# Interface replacements in a minibinder against a Corynebacterium acetyltransferase

Target, a Corynebacterium acetyltransferase or one domain of it: MSSEEKNIQVTHDAENTKYVLTVDGQEAGAAHYVNVADGVRDFNHTVVDDAFRGQGLSKPLISSALDQSREDGVKVIATCPAVRKLVRTTGAYKDIIIKASDLEQDN

Starting minibinder, 90 residues: GEELAEEIREINAFLAKFDDADVFKSMSDEEYAAYEEEYSKSDDPEFRAAALNFLRLMRENRNDKNARYEIHEAFVVEANRILDELEAQQ

The target site had two main parts: a helical face bearing Pro81, Arg84, Lys85, Arg88 and Thr89, and a stretch running from a strand at Thr46 into the loop around Arg53 and Gly54. Binder helix 5 spanned both, with further contacts from helix 1, the following loop and helix 2. All structures and outcomes were computed, not measured, each effect coming from a comparison of predicted interfaces. Every variant was made from and compared with the template, the best design at that point.

## Contacts around target Pro81 and Lys85

V76Y/D84A changed two positions on binder helix 5. Val76 had rested against target Pro81 and Lys85, and Asp84 had formed salt bridges with target Arg84 and Arg88. Predicted binding was greatly reduced, and the binder could not be placed reliably. Crowding by tyrosine, loss of the charge pairing, or both may have been responsible.

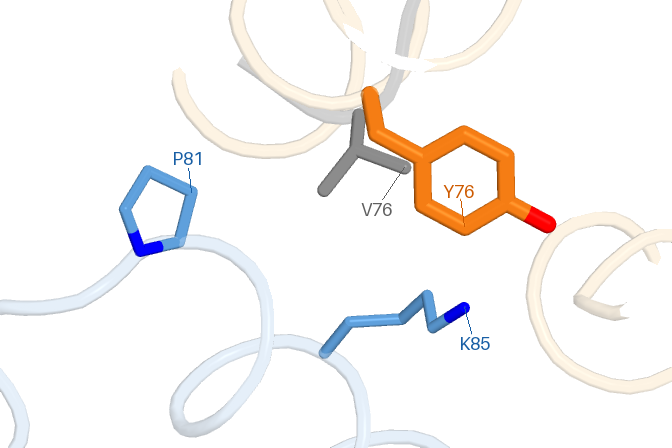
V76Y overlaid on the template pose near target Pro81 and Lys85, with the old side chain gray, the new one orange and target residues blue. In every panel, a dashed line is a polar contact in that particular model; the discussion ignores those that don't recur across predictions.

V76G alone removed the side chain that lay against target Pro81 and Lys85. This was expected to hurt severely, and the pose became uncertain. Glycine probably gave up nonpolar contact while also weakening the helix.

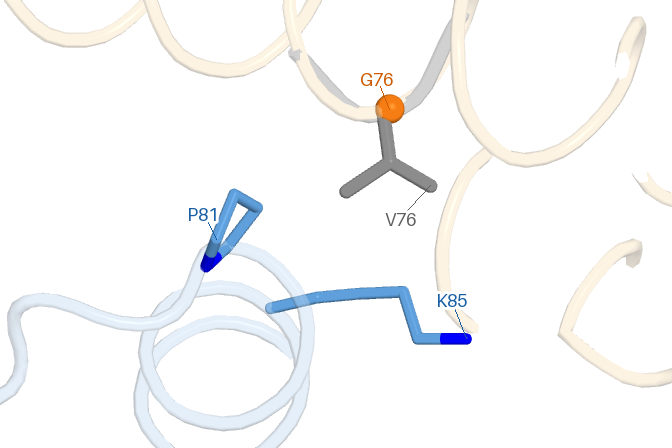
V76G overlaid on the template pose, with target Pro81 and Lys85.

In the binder loop, D19I replaced an aspartate joined to target Lys85 by a backbone hydrogen bond. Predicted binding fell sharply, with no dependable model of the complex. The branched, nonpolar isoleucine may have disfavored the loop shape needed for that bond.

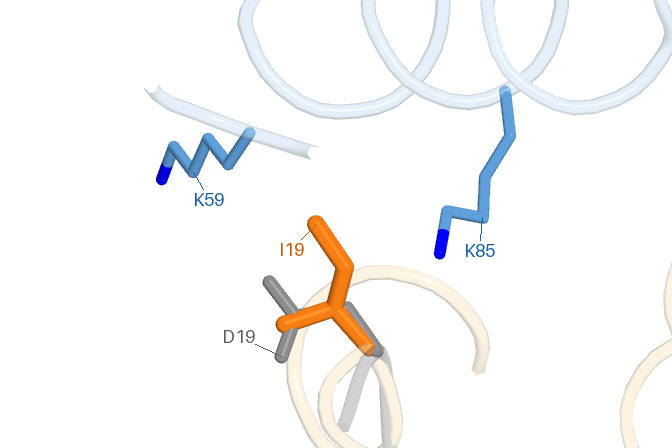
D19I overlaid on the template pose, with target Lys59 and Lys85.

E7Q/N80L altered binder Glu7, which had no persistent target contact, and Asn80, which hydrogen-bonded to target Arg88 and the Pro81 backbone. Predicted binding was essentially unchanged, and the template was retained. Leu80 lay against target Pro81 and Arg84, while Gln7 stayed out of contact. Nonpolar packing may have compensated for the lost hydrogen bonds.

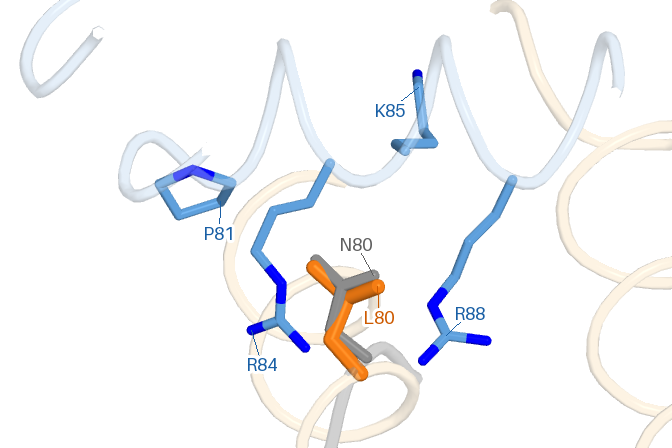
N80L with target Pro81, Arg84, Lys85 and Arg88.

## The target's glycine loop and the binder's periphery

D20P replaced a binder loop residue that only grazed target Gly56. Predicted binding was much reduced, and no reliable pose emerged. So slight a contact hardly explained the loss; proline more likely restricted the loop backbone unfavorably.

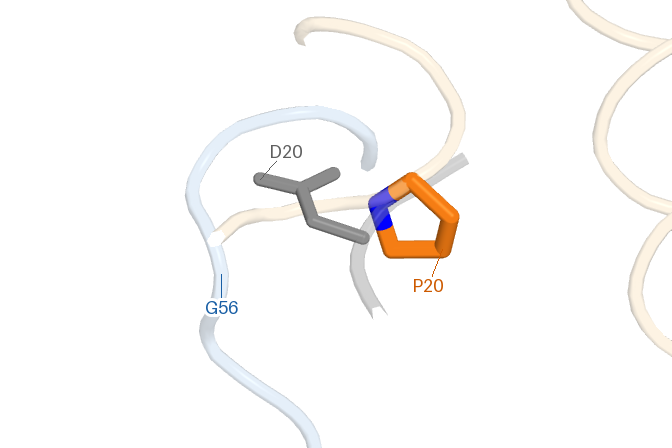
D20P overlaid on the template pose, with target Gly56.

Binder Tyr69 leaned on target Arg53 and hydrogen-bonded to the Gly54 backbone. Its replacement, Y69E, was expected to hurt greatly and left the binding mode unresolved. Although glutamate can pair with arginine, it probably lacked the reach and broad surface of tyrosine.

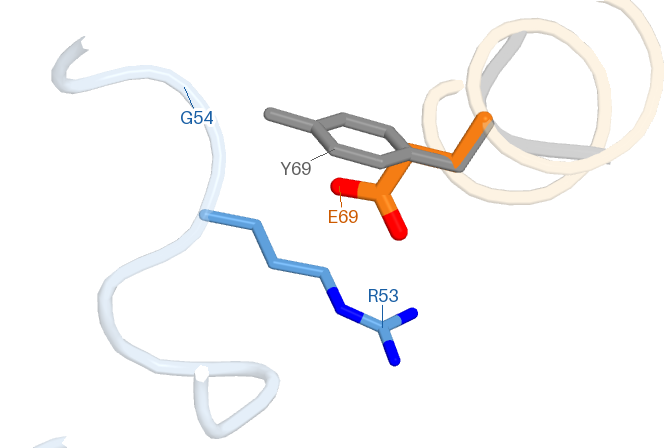
Y69E overlaid on the template pose, with target Arg53 and Gly54.

A49E lay in binder helix 4, where the alanine made no consistent target contact. A large drop in predicted binding followed, without a trustworthy pose. Interface contacts did not explain it, though a larger, charged residue might have disturbed the binder's fold.

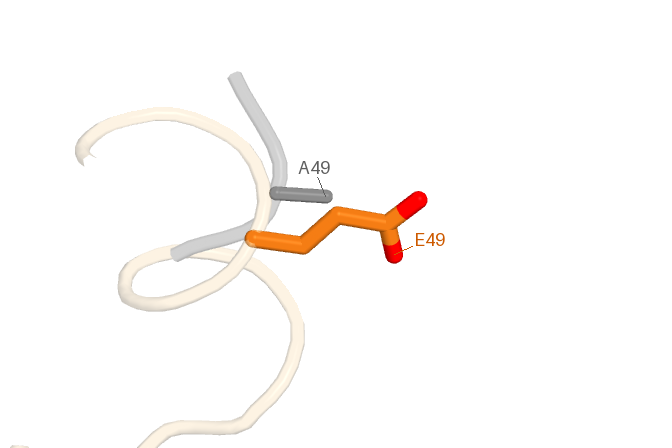
A49E overlaid on the template pose, with no target residue close enough to draw.

Q89L, near the end of binder helix 5, also replaced a residue without lasting target contact. Predicted binding was improved, and this variant became the template. Leu89 did not engage the target either, so the contacts offered no explanation; an effect on helix stability was one possibility.

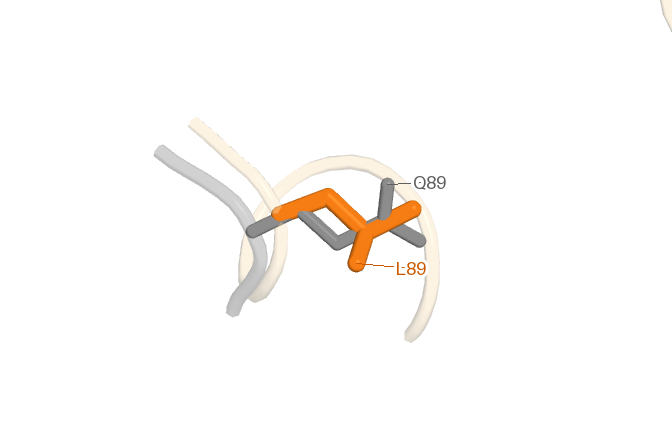
Q89L, with no target residue close enough to draw.

## The target's basic helix and the binder loop

N80D put a negative charge where the binder's asparagine had hydrogen-bonded to target Arg88 and the Pro81 backbone. It was expected to hurt badly, and the complex was no longer modelled with confidence. Aspartate cannot donate a hydrogen bond to a backbone carbonyl, but neither could the tolerated leucine. The likelier problem was a partly buried charge near that carbonyl.

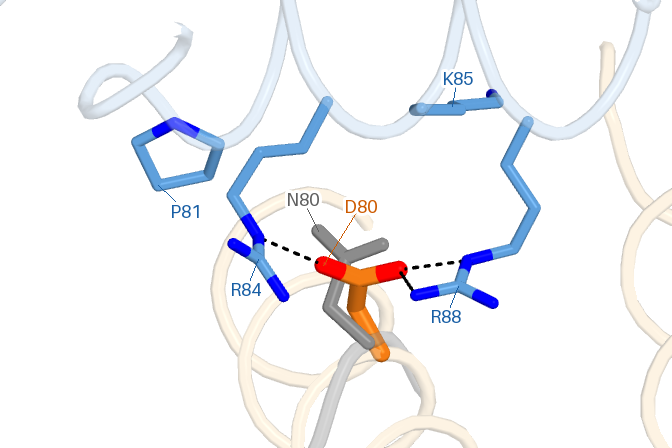
N80D with target Pro81, Arg84, Lys85 and Arg88.

D20E/L83F combined replacements of binder Asp20, which lacked stable contact in this template, and Leu83, which sat against target Arg88. Predicted binding was strongly reduced, leaving the binder's placement in doubt. Phenylalanine may have fitted poorly beside the arginine, but the two replacements were not separated.

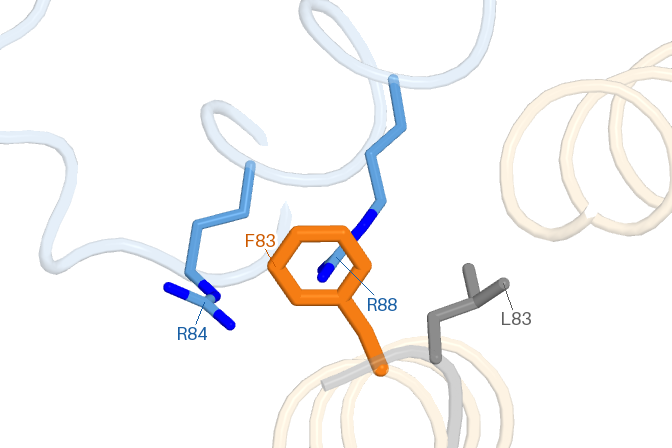
L83F overlaid on the template pose, with target Arg84 and Arg88.

L15M/D20E paired the same loop replacement with one in binder helix 1, where Leu15 touched target Lys85. Predicted binding was greatly improved, and both replacements entered the template. Met15 made a backbone hydrogen bond to target Lys85 and lay against Lys85, Arg88 and Thr89. Glu20 hydrogen-bonded to the target backbone at Gly56, Leu57 and Ser58, resting against Gly56 and Ser58. Elsewhere, binder Lys65 gained a hydrogen bond to the target Asp50 backbone, and binder His72 gained one to target Lys85.

Flexible methionine plausibly followed the helical surface better, while the longer glutamate could reach backbone amides. Neither could be credited alone. The contrast with D20E/L83F suggested that Phe83 had been harmful or that Glu20 depended on Met15.

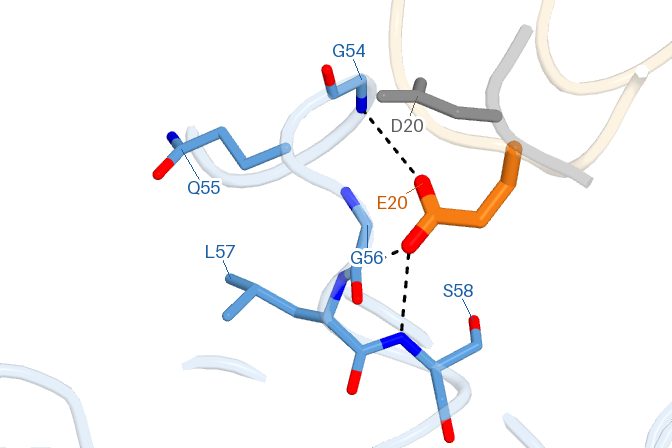
D20E with target Gly54, Gln55, Gly56, Leu57 and Ser58.

A21S added a hydroxyl to a binder loop residue that brushed target Gly54 and Gly56. It was expected to help and was carried forward. Ser21 still made only marginal contact, now including target Gln55. Binder Phe18 gained a backbone hydrogen bond to target Lys85, and Glu20 settled against target Gly54. Binder Lys65 moved its hydrogen bond from the backbone of target Asp50 to that of Ala51 and lost its packing against Arg53. The benefit may therefore have come indirectly, through adjustment of the loop.

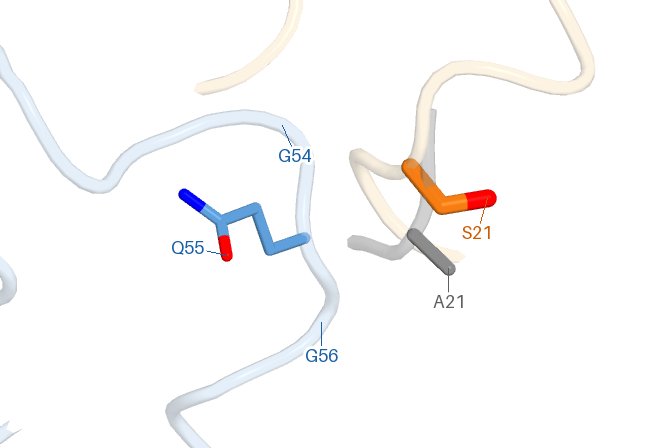
A21S with target Gly54, Gln55 and Gly56.

N80E placed a longer acid at binder Asn80, which still bonded to target Arg88 and the Pro81 backbone. Predicted binding dropped steeply. Glu80 nevertheless lay against target Arg84 and Arg88, formed salt bridges with both, and hydrogen-bonded to the Lys85 backbone, so its contacts did not explain the loss. Together with N80D, this suggested that burying an acid here cost more than charge pairing returned.

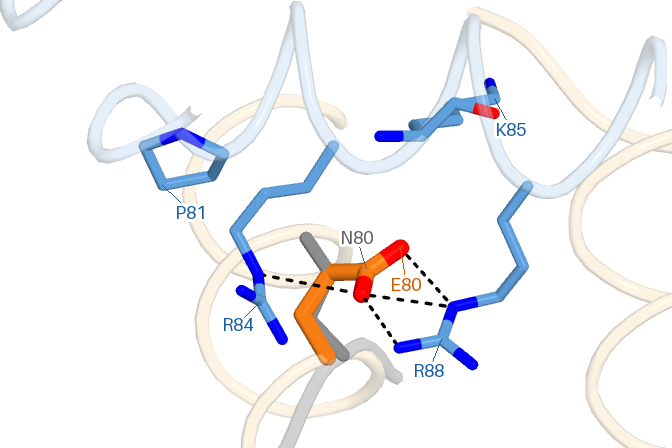
N80E with target Pro81, Arg84, Lys85 and Arg88.

## Binder helix 5, from target Arg53 to Pro81

In N66W/E73N, the original binder Asn66 had contacted target Asp50 and hydrogen-bonded to Arg53, whereas Glu73 had only skimmed target Thr46. The pair was expected to hurt greatly and gave no credible pose. A bulky tryptophan at a polar contact was a plausible cause, although Asn73 could have contributed.

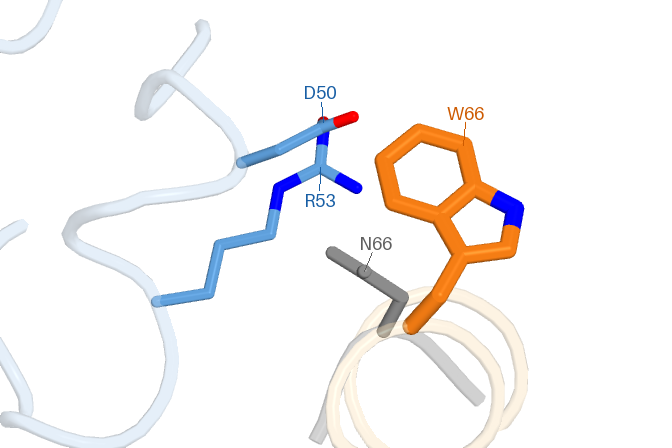
N66W overlaid on the template pose, with target Asp50 and Arg53.

K65A shortened the binder lysine that hydrogen-bonded to the target Ala51 backbone. Predicted binding stayed about the same, and the template kept its lysine. Ala65 lightly touched target Arg53 and Gly54, and binder Asn66 lost its hydrogen bond to Arg53. These bonds apparently contributed little, perhaps because water could substitute for them.

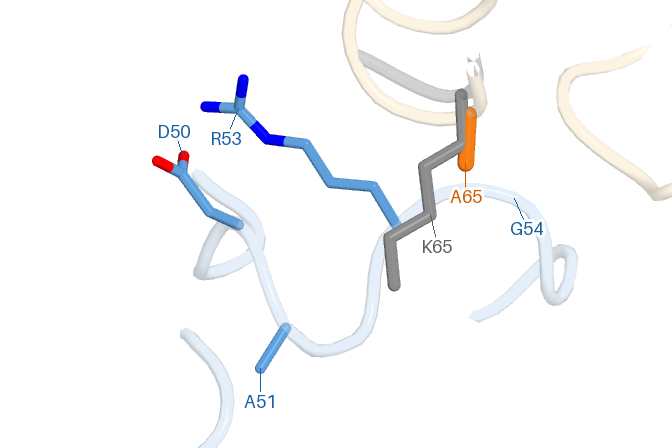
K65A with target Asp50, Ala51, Arg53 and Gly54.

Y69L replaced the binder tyrosine, which by then hydrogen-bonded to the target Val48 backbone and lay against Val48 and Arg53. The reduction in predicted binding was large. Leu69 contacted target Arg53 and Gly54, but the binder shifted: Met15 and Phe18 lost their backbone hydrogen bonds to target Lys85, and Met15 no longer packed against it. Tyrosine's length and hydroxyl seemed to help position the binder across both parts of the site.

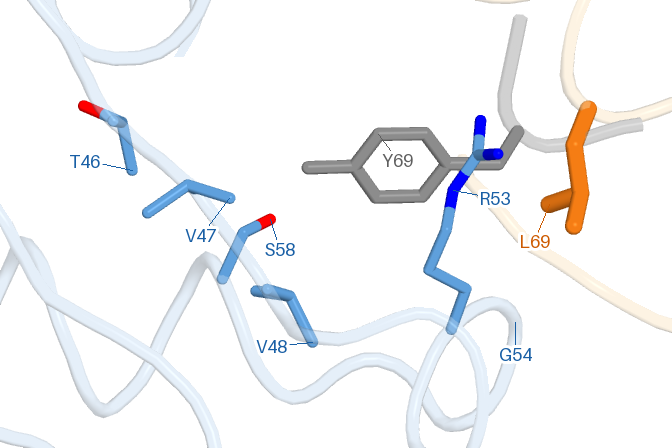
Y69L with target Thr46, Val47, Val48, Arg53, Gly54 and Ser58.

E70I exchanged a binder glutamate that was only in glancing contact with target Arg53. Predicted binding was far weaker, and the pose was uncertain. Direct contacts did not account for this; lost electrostatic attraction or a less stable helix might have.

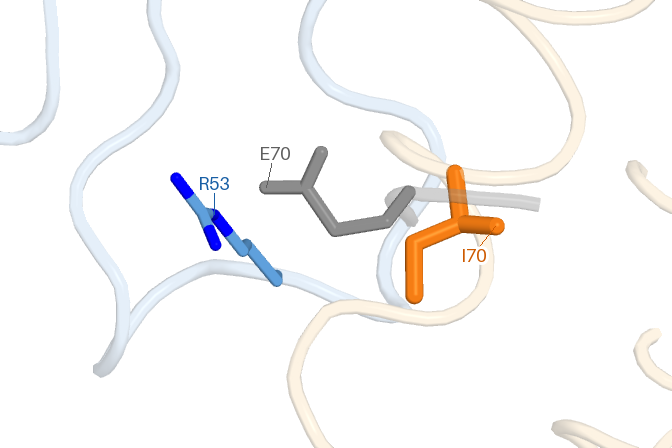
E70I overlaid on the template pose, with target Arg53.

V76E/N80W changed binder Val76, lying against target Pro81 and Lys85, and Asn80, bonded to target Pro81 and Arg88. The combination was expected to hurt severely, with no well-defined complex. Charge in a nonpolar contact, excess bulk one helical turn away, or both could have been the cause.

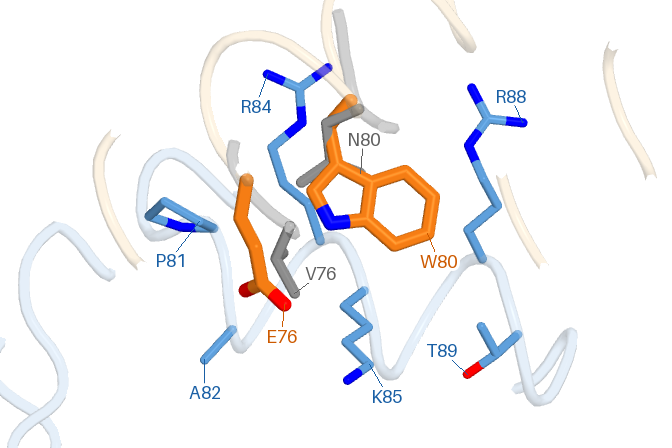
V76E/N80W with target Pro81, Ala82, Arg84, Lys85, Arg88 and Thr89.

M15T/Y69N shortened binder Met15, which engaged target Lys85 and Thr89, and Tyr69, which engaged target Val48 and Arg53. Predicted binding was heavily reduced, and the binder's position could not be established. The small polar residues probably offered too little surface, although their separate effects were unknown.

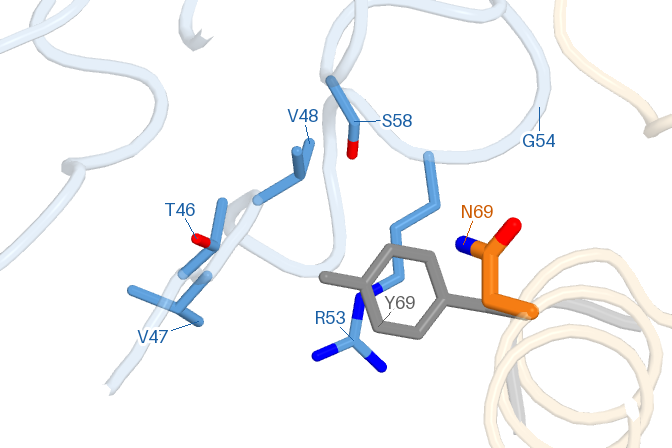
Y69N overlaid on the template pose, with target Thr46, Val47, Val48, Arg53, Gly54 and Ser58.

## The whole interface

The best design carried L15M/D20E/A21S/Q89L. Its interface was modelled with confidence, and its predicted binding was greatly improved over the start.

Final sequence: GEELAEEIREINAFMAKFDESDVFKSMSDEEYAAYEEEYSKSDDPEFRAAALNFLRLMRENRNDKNARYEIHEAFVVEANRILDELEALQ

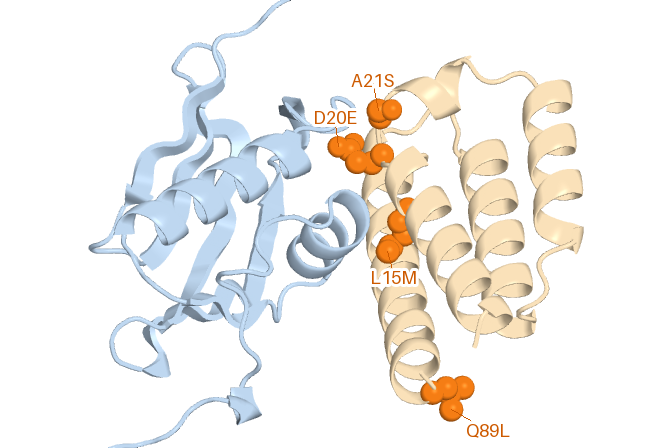
The final complex, with the target pale blue, the binder pale orange and side chains that differ from the start as orange spheres.

On the target's basic helix, the predictions favored nonpolar packing bordered by acids. Binder Met15, Ala16, Val76, Val77 and Leu83 covered target Pro81, Lys85, Arg88 and Thr89. Binder His72 hydrogen-bonded to target Lys85, and Asp84 and Glu87 paired with the target's arginines. Binder position 80 suited a neutral, medium-sized residue, asparagine or leucine.

Around the target's glycine loop and adjacent strand, they favored side chains that could reach the backbone: Tyr69 on helix 5, and Glu20, introduced together with Met15 and flanked by Ser21. Binder Lys65 appeared dispensable, while Leu89 was favored without direct contact.

The predictions disfavored acids at binder position 80 despite the nearby arginines, glycine at 76, and shorter, nonaromatic residues at 69. They also argued against isoleucine at 19 or 70, proline at 20 and glutamate at 49, so even positions with little or no target contact were not safe to replace freely.